Client: What surface does this minibinder cover on its target, the molybdopterin synthase sulfur carrier subunit from Actinomycetota?

The target sequence is: MSEVRVRLFAAARETAGRAHDTVDPAQAATVEEACAVLRARYGPGFAAVLDASRVWVNGDEPEAGGATPLGPGDELAVLPPVSGGAGPSR

The 66-residue starting binder is: SPASLSKEQIEDLYKIQDDFKAGDAEAFKKRLKKNKGAYKKNLDEIKKLFEDDTEFPLYVKAQVLQ

Predicted complex (target, then binder):
């Protein structure tokens, strides 16, 4: 595989308009660079969701945070906080 | 693997999944916290129990590892 796969959950899926995406590791060699690509791709509504989300690599929290390297065959998951229902807030 | 979840803990996971699907973040976090250590130690079992819902086990993992 030549790309990084992207999974977009919950509000990230909703604001992007898709559940699956890819980024080119030549353009986005780290988690933070991939996030910058996604922000530019989907705009400020998505960016706000991404800023509140956990971003995981291959099902785990990235060891170096945003500086964590990405390569072909890796999978990035955007996991926004649980939300959406009329929960027992206030 | 070696450790396993109790029947009560598994029953609670199905209730936690209901809270998660309803978007009730407070209930999800609160009920998950009750057995946080056990779920953290048994994430592979949780993934297997909920293998047809790839989203829920990821959010459980995220919650118990924070």
């Amino acid at each position: 595989m030549s790309e990084v796969r992207v999974r977009l959950f919950a509000a990230a899926r909703e604001t992007a308009g898709r559940a699956h995406d890819t980024v080119d590791p030549a353009q986005a060699a780290t988690v933070e660079e991939a996030c910058a690509v996604l922000r530019a791709r989907y705009g400020p509504g998505f960016a706000a969701v991404l800023d509140a989300s956990r971003v995981w690599v291959n099902g785990d929290e990235p060891e170096a945070g945003g500086a964590t390297p990405l390569g072909p065959g890796d999978e990035l998951a955007v996991l926004p906080p649980v939300s959406g229902g009329a929960g027992p807030s206030r | 693997s070696p450790a396993s979840l109790s029947k009560e803990q598994i029953e609670d996971l199905y209730k936690i999944q209901d809270d998660f699907k309803a978007g009730d973040a407070e209930a999800f976090k609160k009920r998950l916290k009750k057995n946080k250590g056990a779920y953290k130690k048994n994430l592979d079992e949780i993934k297997k129990l909920f293998e047809d819902d790839t989203e829920f086990p990821l959010y459980v993992k995220a919650q118990v590892l924070q």

Consultant: The site spans several strands, their neighboring loops and a little of one helix, mixing aromatic, aliphatic and charged side chains. All structures and outcomes here come from computation, with nothing measured experimentally. Mutations are always in the binder, and each variant is compared with the parent, the best design so far.

Client: What happens with phenylalanine in place of Glu26 and tryptophan in place of Tyr59?

Consultant: These sit in helices 2 and 3, with unknown contacts because the starting binder cannot be placed reliably on the target. The variant is predicted to bind worse. Its placement is also uncertain, so no contact explains the result.

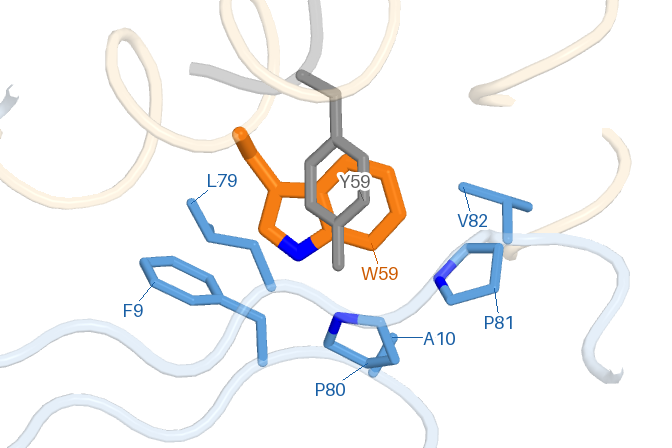
Tryptophan in place of Tyr59 near target Phe9, Leu79, Pro80 and Val82, with the old side chain gray, the new one orange and target residues blue. The close-ups each come from a single predicted structure, whose polar contacts are dashed; the description keeps to bonds found in a majority of the models.

Client: And methionine in place of Ala25, with valine in place of Tyr59?

Consultant: Again the positions are in helices 2 and 3, without dependable contacts. This pair too is predicted to bind worse, and it yields no trustworthy pose to interpret.

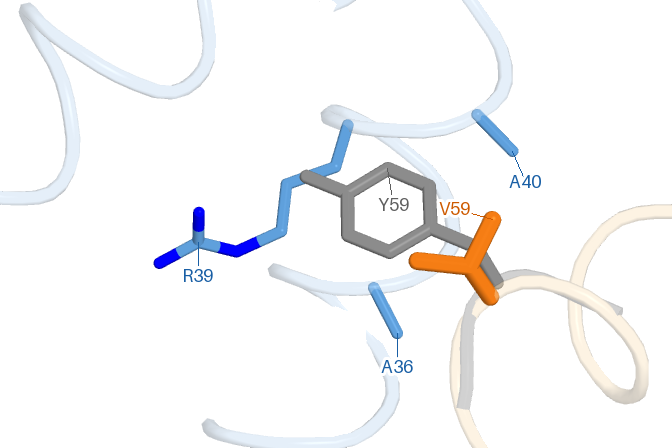
Valine in place of Tyr59 near target Ala36, Arg39 and Ala40, with the old binder laid onto the new pose.

Client: What about tyrosine in place of Leu58?

Consultant: Leu58, in helix 3, has no assignable partners. The variant is predicted to bind better and becomes the parent. A defined pose emerges, with Tyr58 lying against the target's Phe9, Trp56 and Leu79 and hydrogen bonding to its Glu75. Tyrosine probably suits this spot because its ring covers hydrophobic surface while its hydroxyl reaches a polar partner, which leucine cannot do.

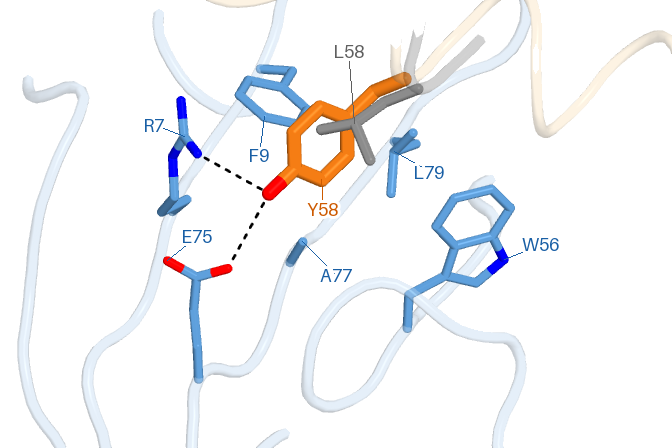
Tyrosine in place of Leu58, with target Phe9, Trp56, Glu75 and Leu79.

Client: How does arginine in place of Gln17 fare?

Consultant: Gln17, in helix 1, makes no consistent contact with the target. With arginine the design is predicted to bind better, so the mutation is kept. Arg17 finds no regular partner either, although Tyr58 now also touches target Gly59. Any benefit appears indirect.

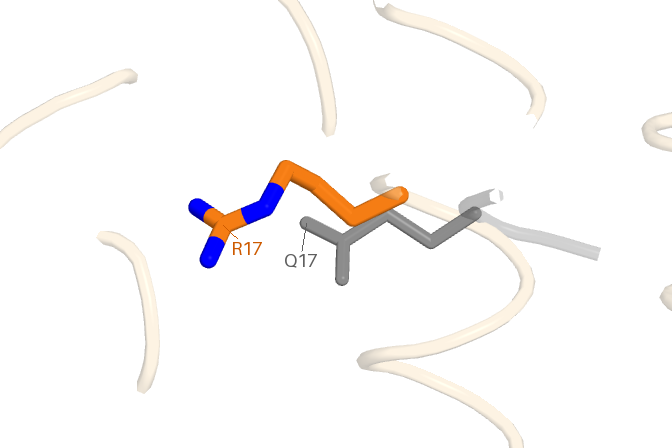
Arginine in place of Gln17, with no target residue close enough to draw.

Client: Suppose we put histidine in place of Lys61 and valine in place of Gln66?

Consultant: Lys61, in helix 3, rests on target Trp56, hydrogen bonds to the backbone of target Gly59 and forms a salt bridge with target Asp60. The terminal Gln66 leans on target Arg54. The variant is predicted to bind far worse and has no reliable pose. Losing lysine's charge may matter, but the pair does not separate the two effects.

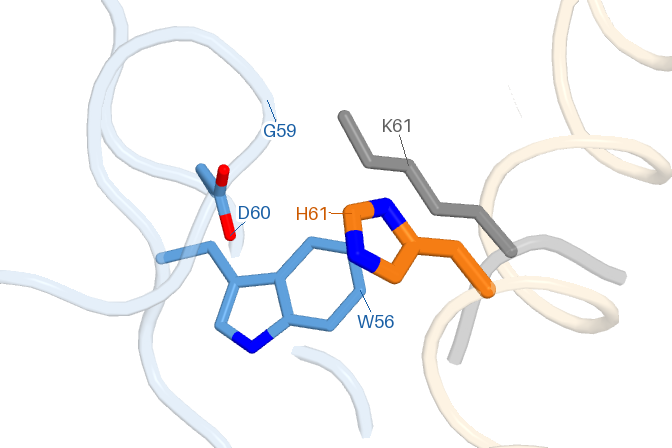
Histidine in place of Lys61, with target Trp56, Gly59 and Asp60.

Client: What of leucine in place of Glu55 and glutamate in place of Gln66?

Consultant: Glu55, in helix 3, touches the target's Phe9, hydrogen bonds to its Ala10 backbone and pairs with its Arg13, while Gln66 meets its Arg54. This design is predicted to bind much worse, and its placement becomes uncertain. Leucine can make neither of Glu55's polar interactions, a plausible cause, though Glu66 may contribute.

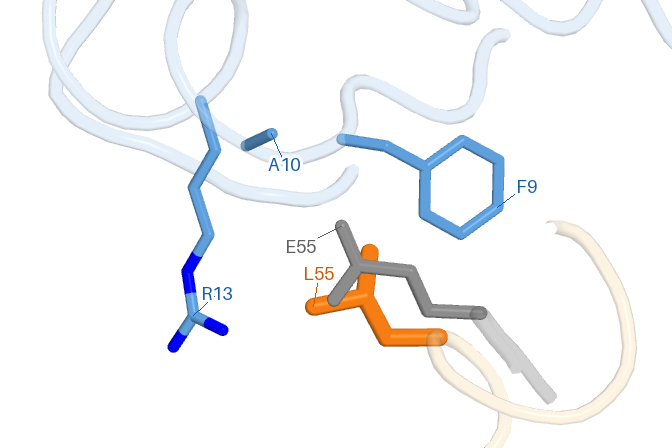
Leucine in place of Glu55, with target Phe9, Ala10 and Arg13.

Client: And proline in place of Glu51, with tyrosine in place of Pro57?

Consultant: Neither Glu51, in a loop, nor Pro57, in helix 3, consistently touches the target. The variant is predicted to bind far better, and both mutations join the parent. The new residues also lack regular partners, but binder Lys29 now meets target Val82, and binder Thr54 trades its hydrogen bond to target Arg7 for packing. Perhaps proline stiffens the loop while its removal from the helix improves helical geometry. The contacts alone do not explain so large a gain, and neither mutation can be credited separately.

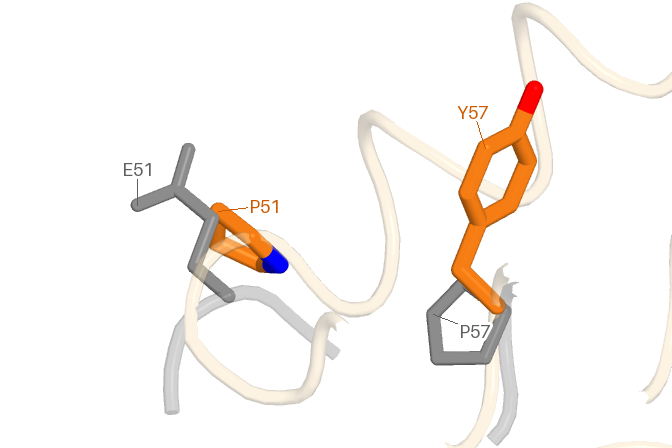
Proline in place of Glu51 and tyrosine in place of Pro57, with no target residue near enough to draw.

Client: What follows from glutamine in place of Thr54 and tryptophan in place of Tyr59?

Consultant: Thr54, in helix 3, sits against target Arg7. Tyr59 nestles among the target's Phe9, Leu79, Pro80 and Val82, hydrogen bonding to the backbone of that proline. The result is predicted to bind far worse, with no dependable pose. Tryptophan lacks the hydroxyl and may fit poorly, although the longer Gln54 could also interfere.

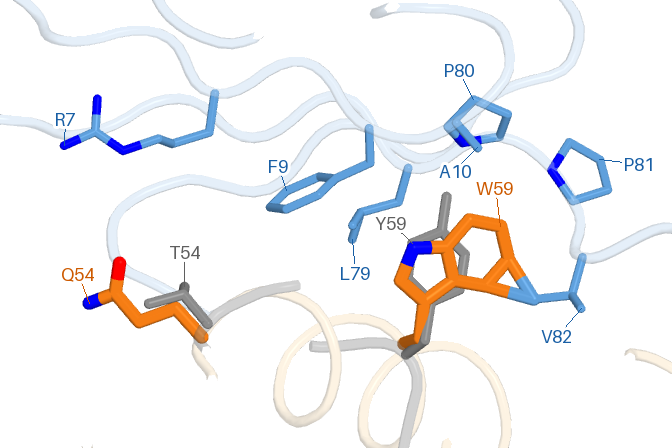
Tryptophan in place of Tyr59 and glutamine in place of Thr54, with target Arg7, Phe9, Leu79 and Pro80.

Client: What about tryptophan in place of Glu55, alone?

Consultant: Glu55 still engages the target's Phe9, Ala10 and Arg13. This variant is predicted to bind far worse and cannot be placed with confidence. A large neutral ring apparently cannot stand in for the carboxylate.

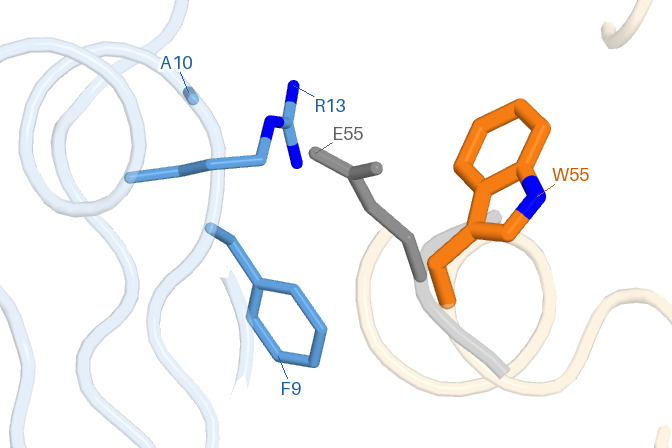
Tryptophan in place of Glu55, laid onto the parent's pose beside target Phe9, Ala10 and Arg13.

Client: And histidine in place of Lys61, this time by itself?

Consultant: Lys61 links the target's Trp56, Gly59 and Asp60. With histidine, the design is predicted to bind worse. The Trp56 packing and Gly59 hydrogen bond survive, but the salt bridge goes, as does a hydrogen bond from binder Gln66 to target Arg54. Binder Phe20 and Tyr59 reach target Pro88, and binder Gly23 bonds to target Gly87 through their backbones. These additions seemingly fail to make up for a shorter, mostly neutral side chain at position 61.

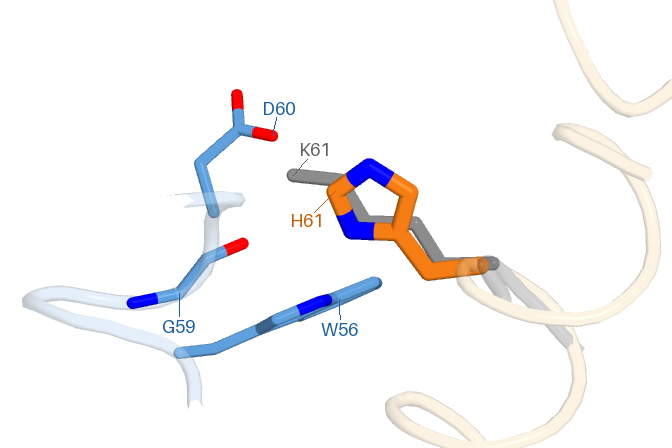
Histidine in place of Lys61, beside target Trp56, Gly59 and Asp60.

Client: How about alanine in place of Tyr59 and histidine in place of Gln66?

Consultant: Tyr59 covers the hydrophobic patch around target Pro80, and Gln66 hydrogen bonds to target Arg54. The pair is predicted to bind far worse. Ala59 only grazes target Val82, and His66 hardly reaches Arg54. Binder Phe28 gains contact with Val82, and the backbone of binder Ala62 bonds to Arg54. Removing the tyrosine ring is probably costly, though its share is not isolated.

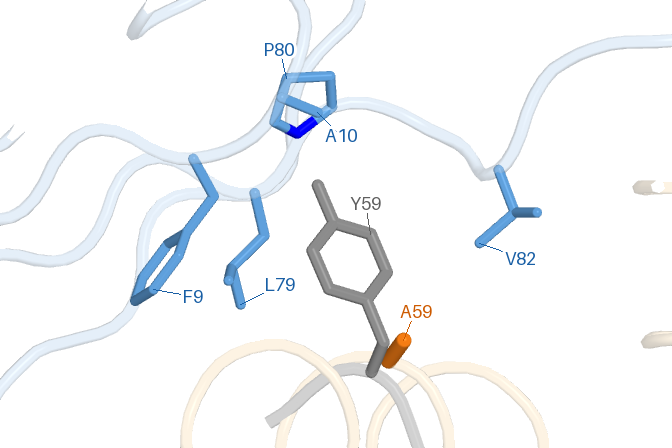
Alanine in place of Tyr59, with target Phe9, Leu79, Pro80 and Val82.

Client: What does lysine in place of Glu55 do?

Consultant: The glutamate bonds to the target's Arg13 and Ala10 backbone, beside its Phe9. With the charge reversed, the design is predicted to bind much worse. Lys55 still touches Phe9 and reaches the target's Ser89 and Arg90 backbone, but both original polar links vanish. Repulsion from Arg13 may add to that loss.

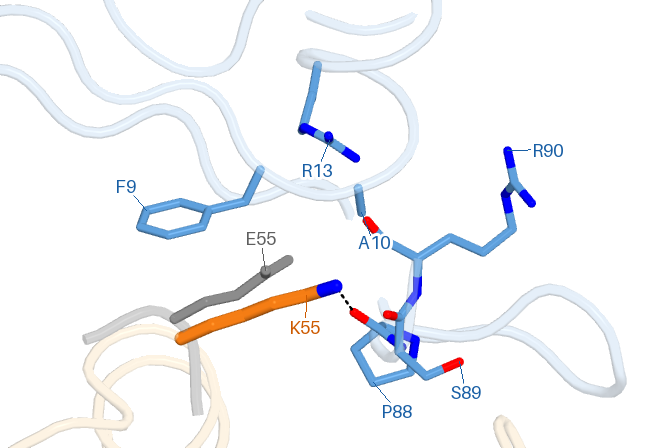
Lysine in place of Glu55, with target Phe9, Arg13, Ser89 and Arg90.

Client: And isoleucine in place of Glu55?

Consultant: The same contacts with target Phe9, Ala10 and Arg13 are involved. This variant is also predicted to bind far worse. The binder shifts, with Ile55 against target Phe9 and Pro88, while Tyr59 leaves Phe9. Binder Phe20 also meets Pro88, and binder Gly23 forms a backbone hydrogen bond with target Gly85. Every replacement tried at position 55 lacks the carboxylate, which suggests that packing alone is insufficient.

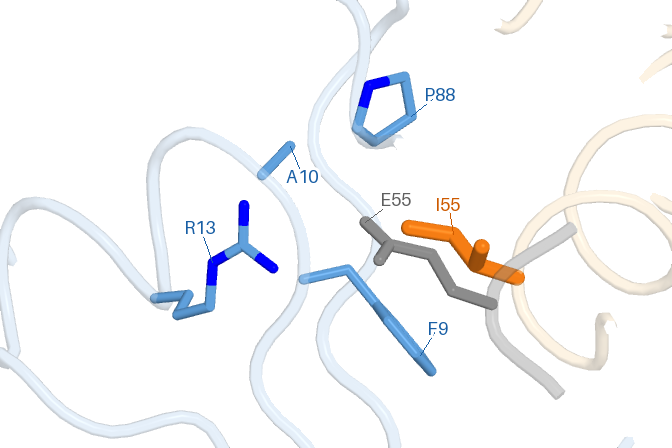
Isoleucine in place of Glu55, with target Phe9, Ala10, Arg13 and Pro88.

Client: What about glutamine in place of Glu26?

Consultant: Glu26, in helix 2, just brushes target Gly84. The variant is predicted to bind about as well as the parent, which stays unchanged. Gln26 makes the same glancing contact, so the charge here seems to matter little.

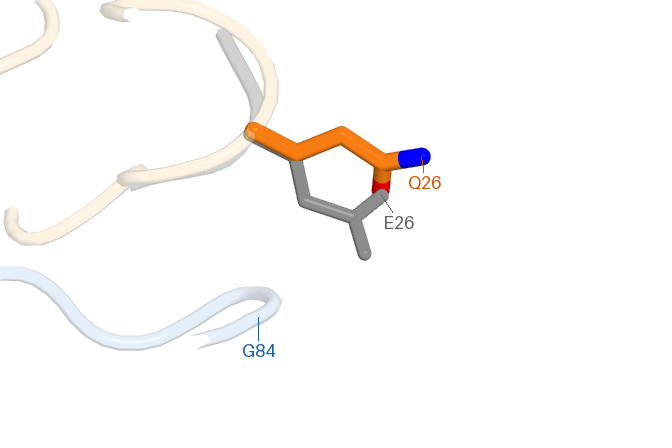
Glutamine in place of Glu26, with target Gly84.

Client: Suppose there is methionine in place of Phe20 and serine in place of Lys61?

Consultant: Phe20, in helix 1, skims target Val82, while Lys61 holds the target's Trp56, Gly59 and Asp60. This design is predicted to bind far worse. Met20 has no regular partner, and Ser61 retains only Trp56. Binder Lys29, Thr54 and Ala62 lose their packing against target Val82, Arg7 and Arg54, respectively. Short, uncharged serine may loosen the interface, though Met20 could share the responsibility.

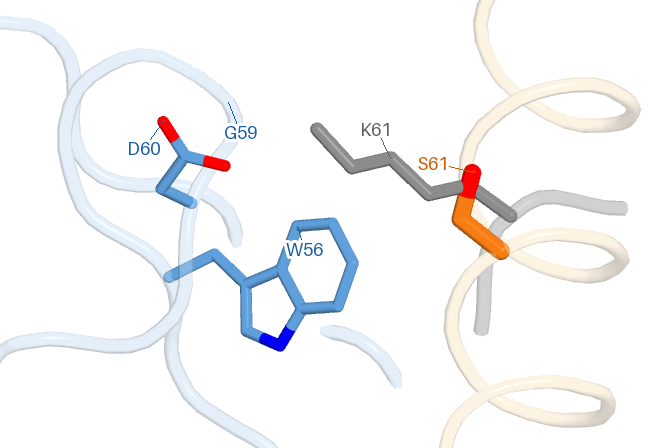
Serine in place of Lys61, with target Trp56, Gly59 and Asp60.

Client: How does leucine in place of Lys61 compare?

Consultant: Lysine offers a hydrocarbon stem to target Trp56 and a charged tip to target Gly59 and Asp60. The leucine variant is predicted to bind far worse, and no clear pose remains. Leucine supplies only hydrocarbon, so the polar tip is probably important.

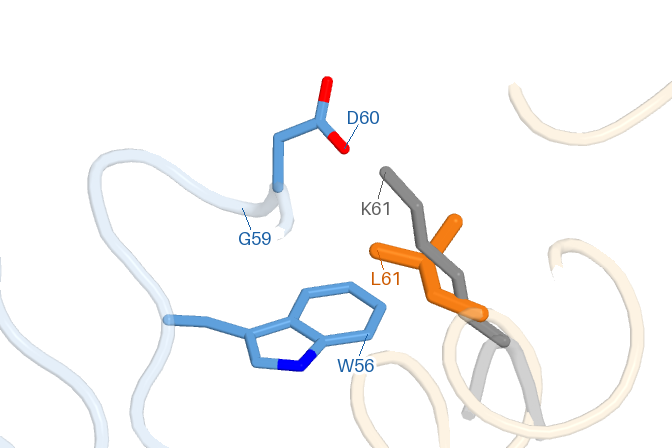
Leucine in place of Lys61, with target Trp56, Gly59 and Asp60.

Client: And tryptophan in place of Tyr58, with alanine in place of Lys61?

Consultant: In this parent, Tyr58 contacts the target's Phe9, Gly59, Ala77 and Leu79 and bonds to its Glu75, while Lys61 spans its Trp56, Gly59 and Asp60. The combination is predicted to bind much worse, with uncertain placement. Losing either the hydroxyl or the charge could be responsible, as could tryptophan's bulk.

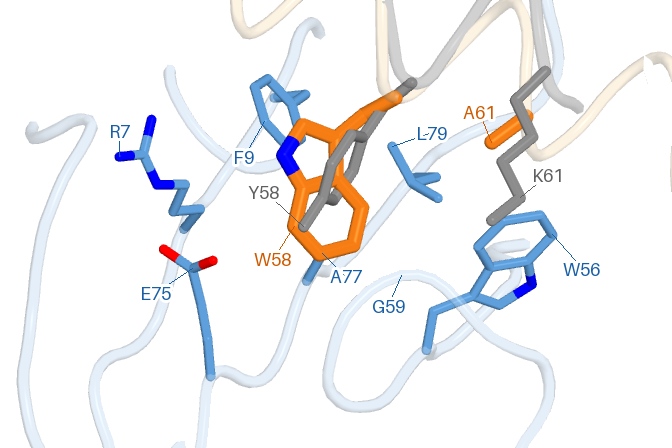
Tryptophan in place of Tyr58 and alanine in place of Lys61, with target Phe9, Trp56, Gly59 and Glu75.

Client: What happens with isoleucine in place of Tyr59?

Consultant: Tyr59 reaches across the target's Phe9, Leu79, Pro80 and Val82. With this mutation alone, the design is predicted to bind far worse. Ile59 keeps only Leu79 and loses the hydrogen bond to Pro80. Binder Phe28 picks up target Val82, but binder Ala62 leaves target Arg54. Hydrophobicity is apparently not enough without tyrosine's reach and hydroxyl.

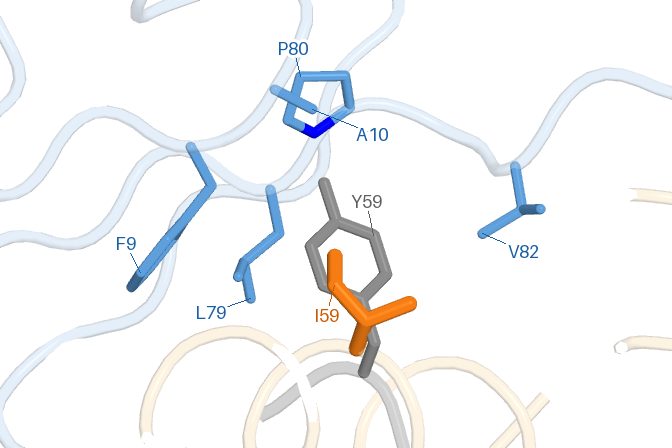
Isoleucine in place of Tyr59, with target Phe9, Leu79, Pro80 and Val82.

Client: What about valine in place of Tyr58 and aspartate in place of Ala62?

Consultant: Tyr58 covers the patch around target Phe9 and bonds to target Glu75. Ala62, in helix 3, fits against target Arg54 and Trp56. The variant is predicted to bind far worse. Val58 touches the target's Phe9, Trp56 and Leu79 without the hydrogen bond, while Asp62 forms a salt bridge with Arg54 and touches Trp56 and Leu79. Binder Thr54 moves from target Arg7 to Phe9, and binder Gln66 swaps its Arg54 hydrogen bond for packing. The salt bridge may not repay the loss of tyrosine, or aspartate may itself be unfavorable beside hydrophobic residues.

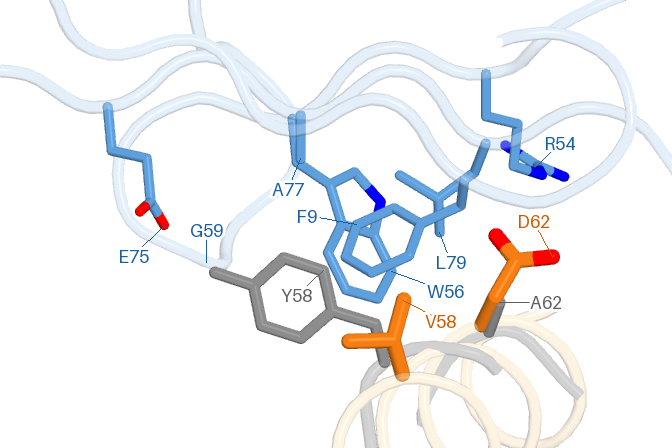
Valine in place of Tyr58 and aspartate in place of Ala62, with target Phe9, Arg54, Trp56 and Glu75.

Client: Which design comes out best overall?

Consultant: The one carrying Arg17, Pro51, Tyr57 and Tyr58. It is predicted to bind far better than the start, with a confidently modelled interface.

Its sequence is: SPASLSKEQIEDLYKIRDDFKAGDAEAFKKRLKKNKGAYKKNLDEIKKLFPDDTEFYYYVKAQVLQ

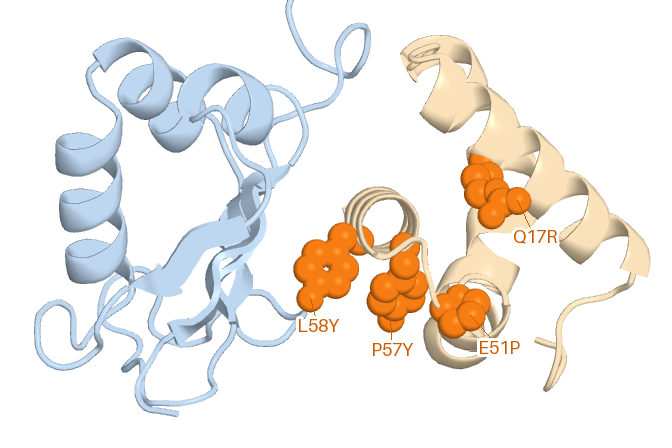
The final complex, with the target pale blue, the binder pale orange and side chains that differ from the start as orange spheres.

Client: So what does this target want from a binder?

Consultant: The predictions favor an interface carried by helix 3, whose key side chains combine packing with a polar interaction. Glutamate at 55 meets the target's Phe9, Arg13 and Ala10 backbone. Tyrosines at 58 and 59 cover its Phe9 and Leu79 while bonding to its Glu75 and Pro80 backbone, respectively. Lysine at 61 lies along its Trp56 and reaches its Gly59 and Asp60.

Around that core, binder Ala25 and Lys29 cover target Val82, binder Thr54 meets target Arg7, and binder Ala62 and Gln66 meet target Arg54, though their individual importance is untested. Away from direct contact, the predictions favor Arg17 and the pairing of Pro51 with Tyr57.

They argue against removing the charges at 55 and 61, reversing the one at 55, or exchanging either core tyrosine for an aliphatic residue. Tryptophan at 58 or 59 appears only in unfavorable pairs. New contacts with the target's glycine-rich tail do not rescue predicted binding when the core interactions are lost.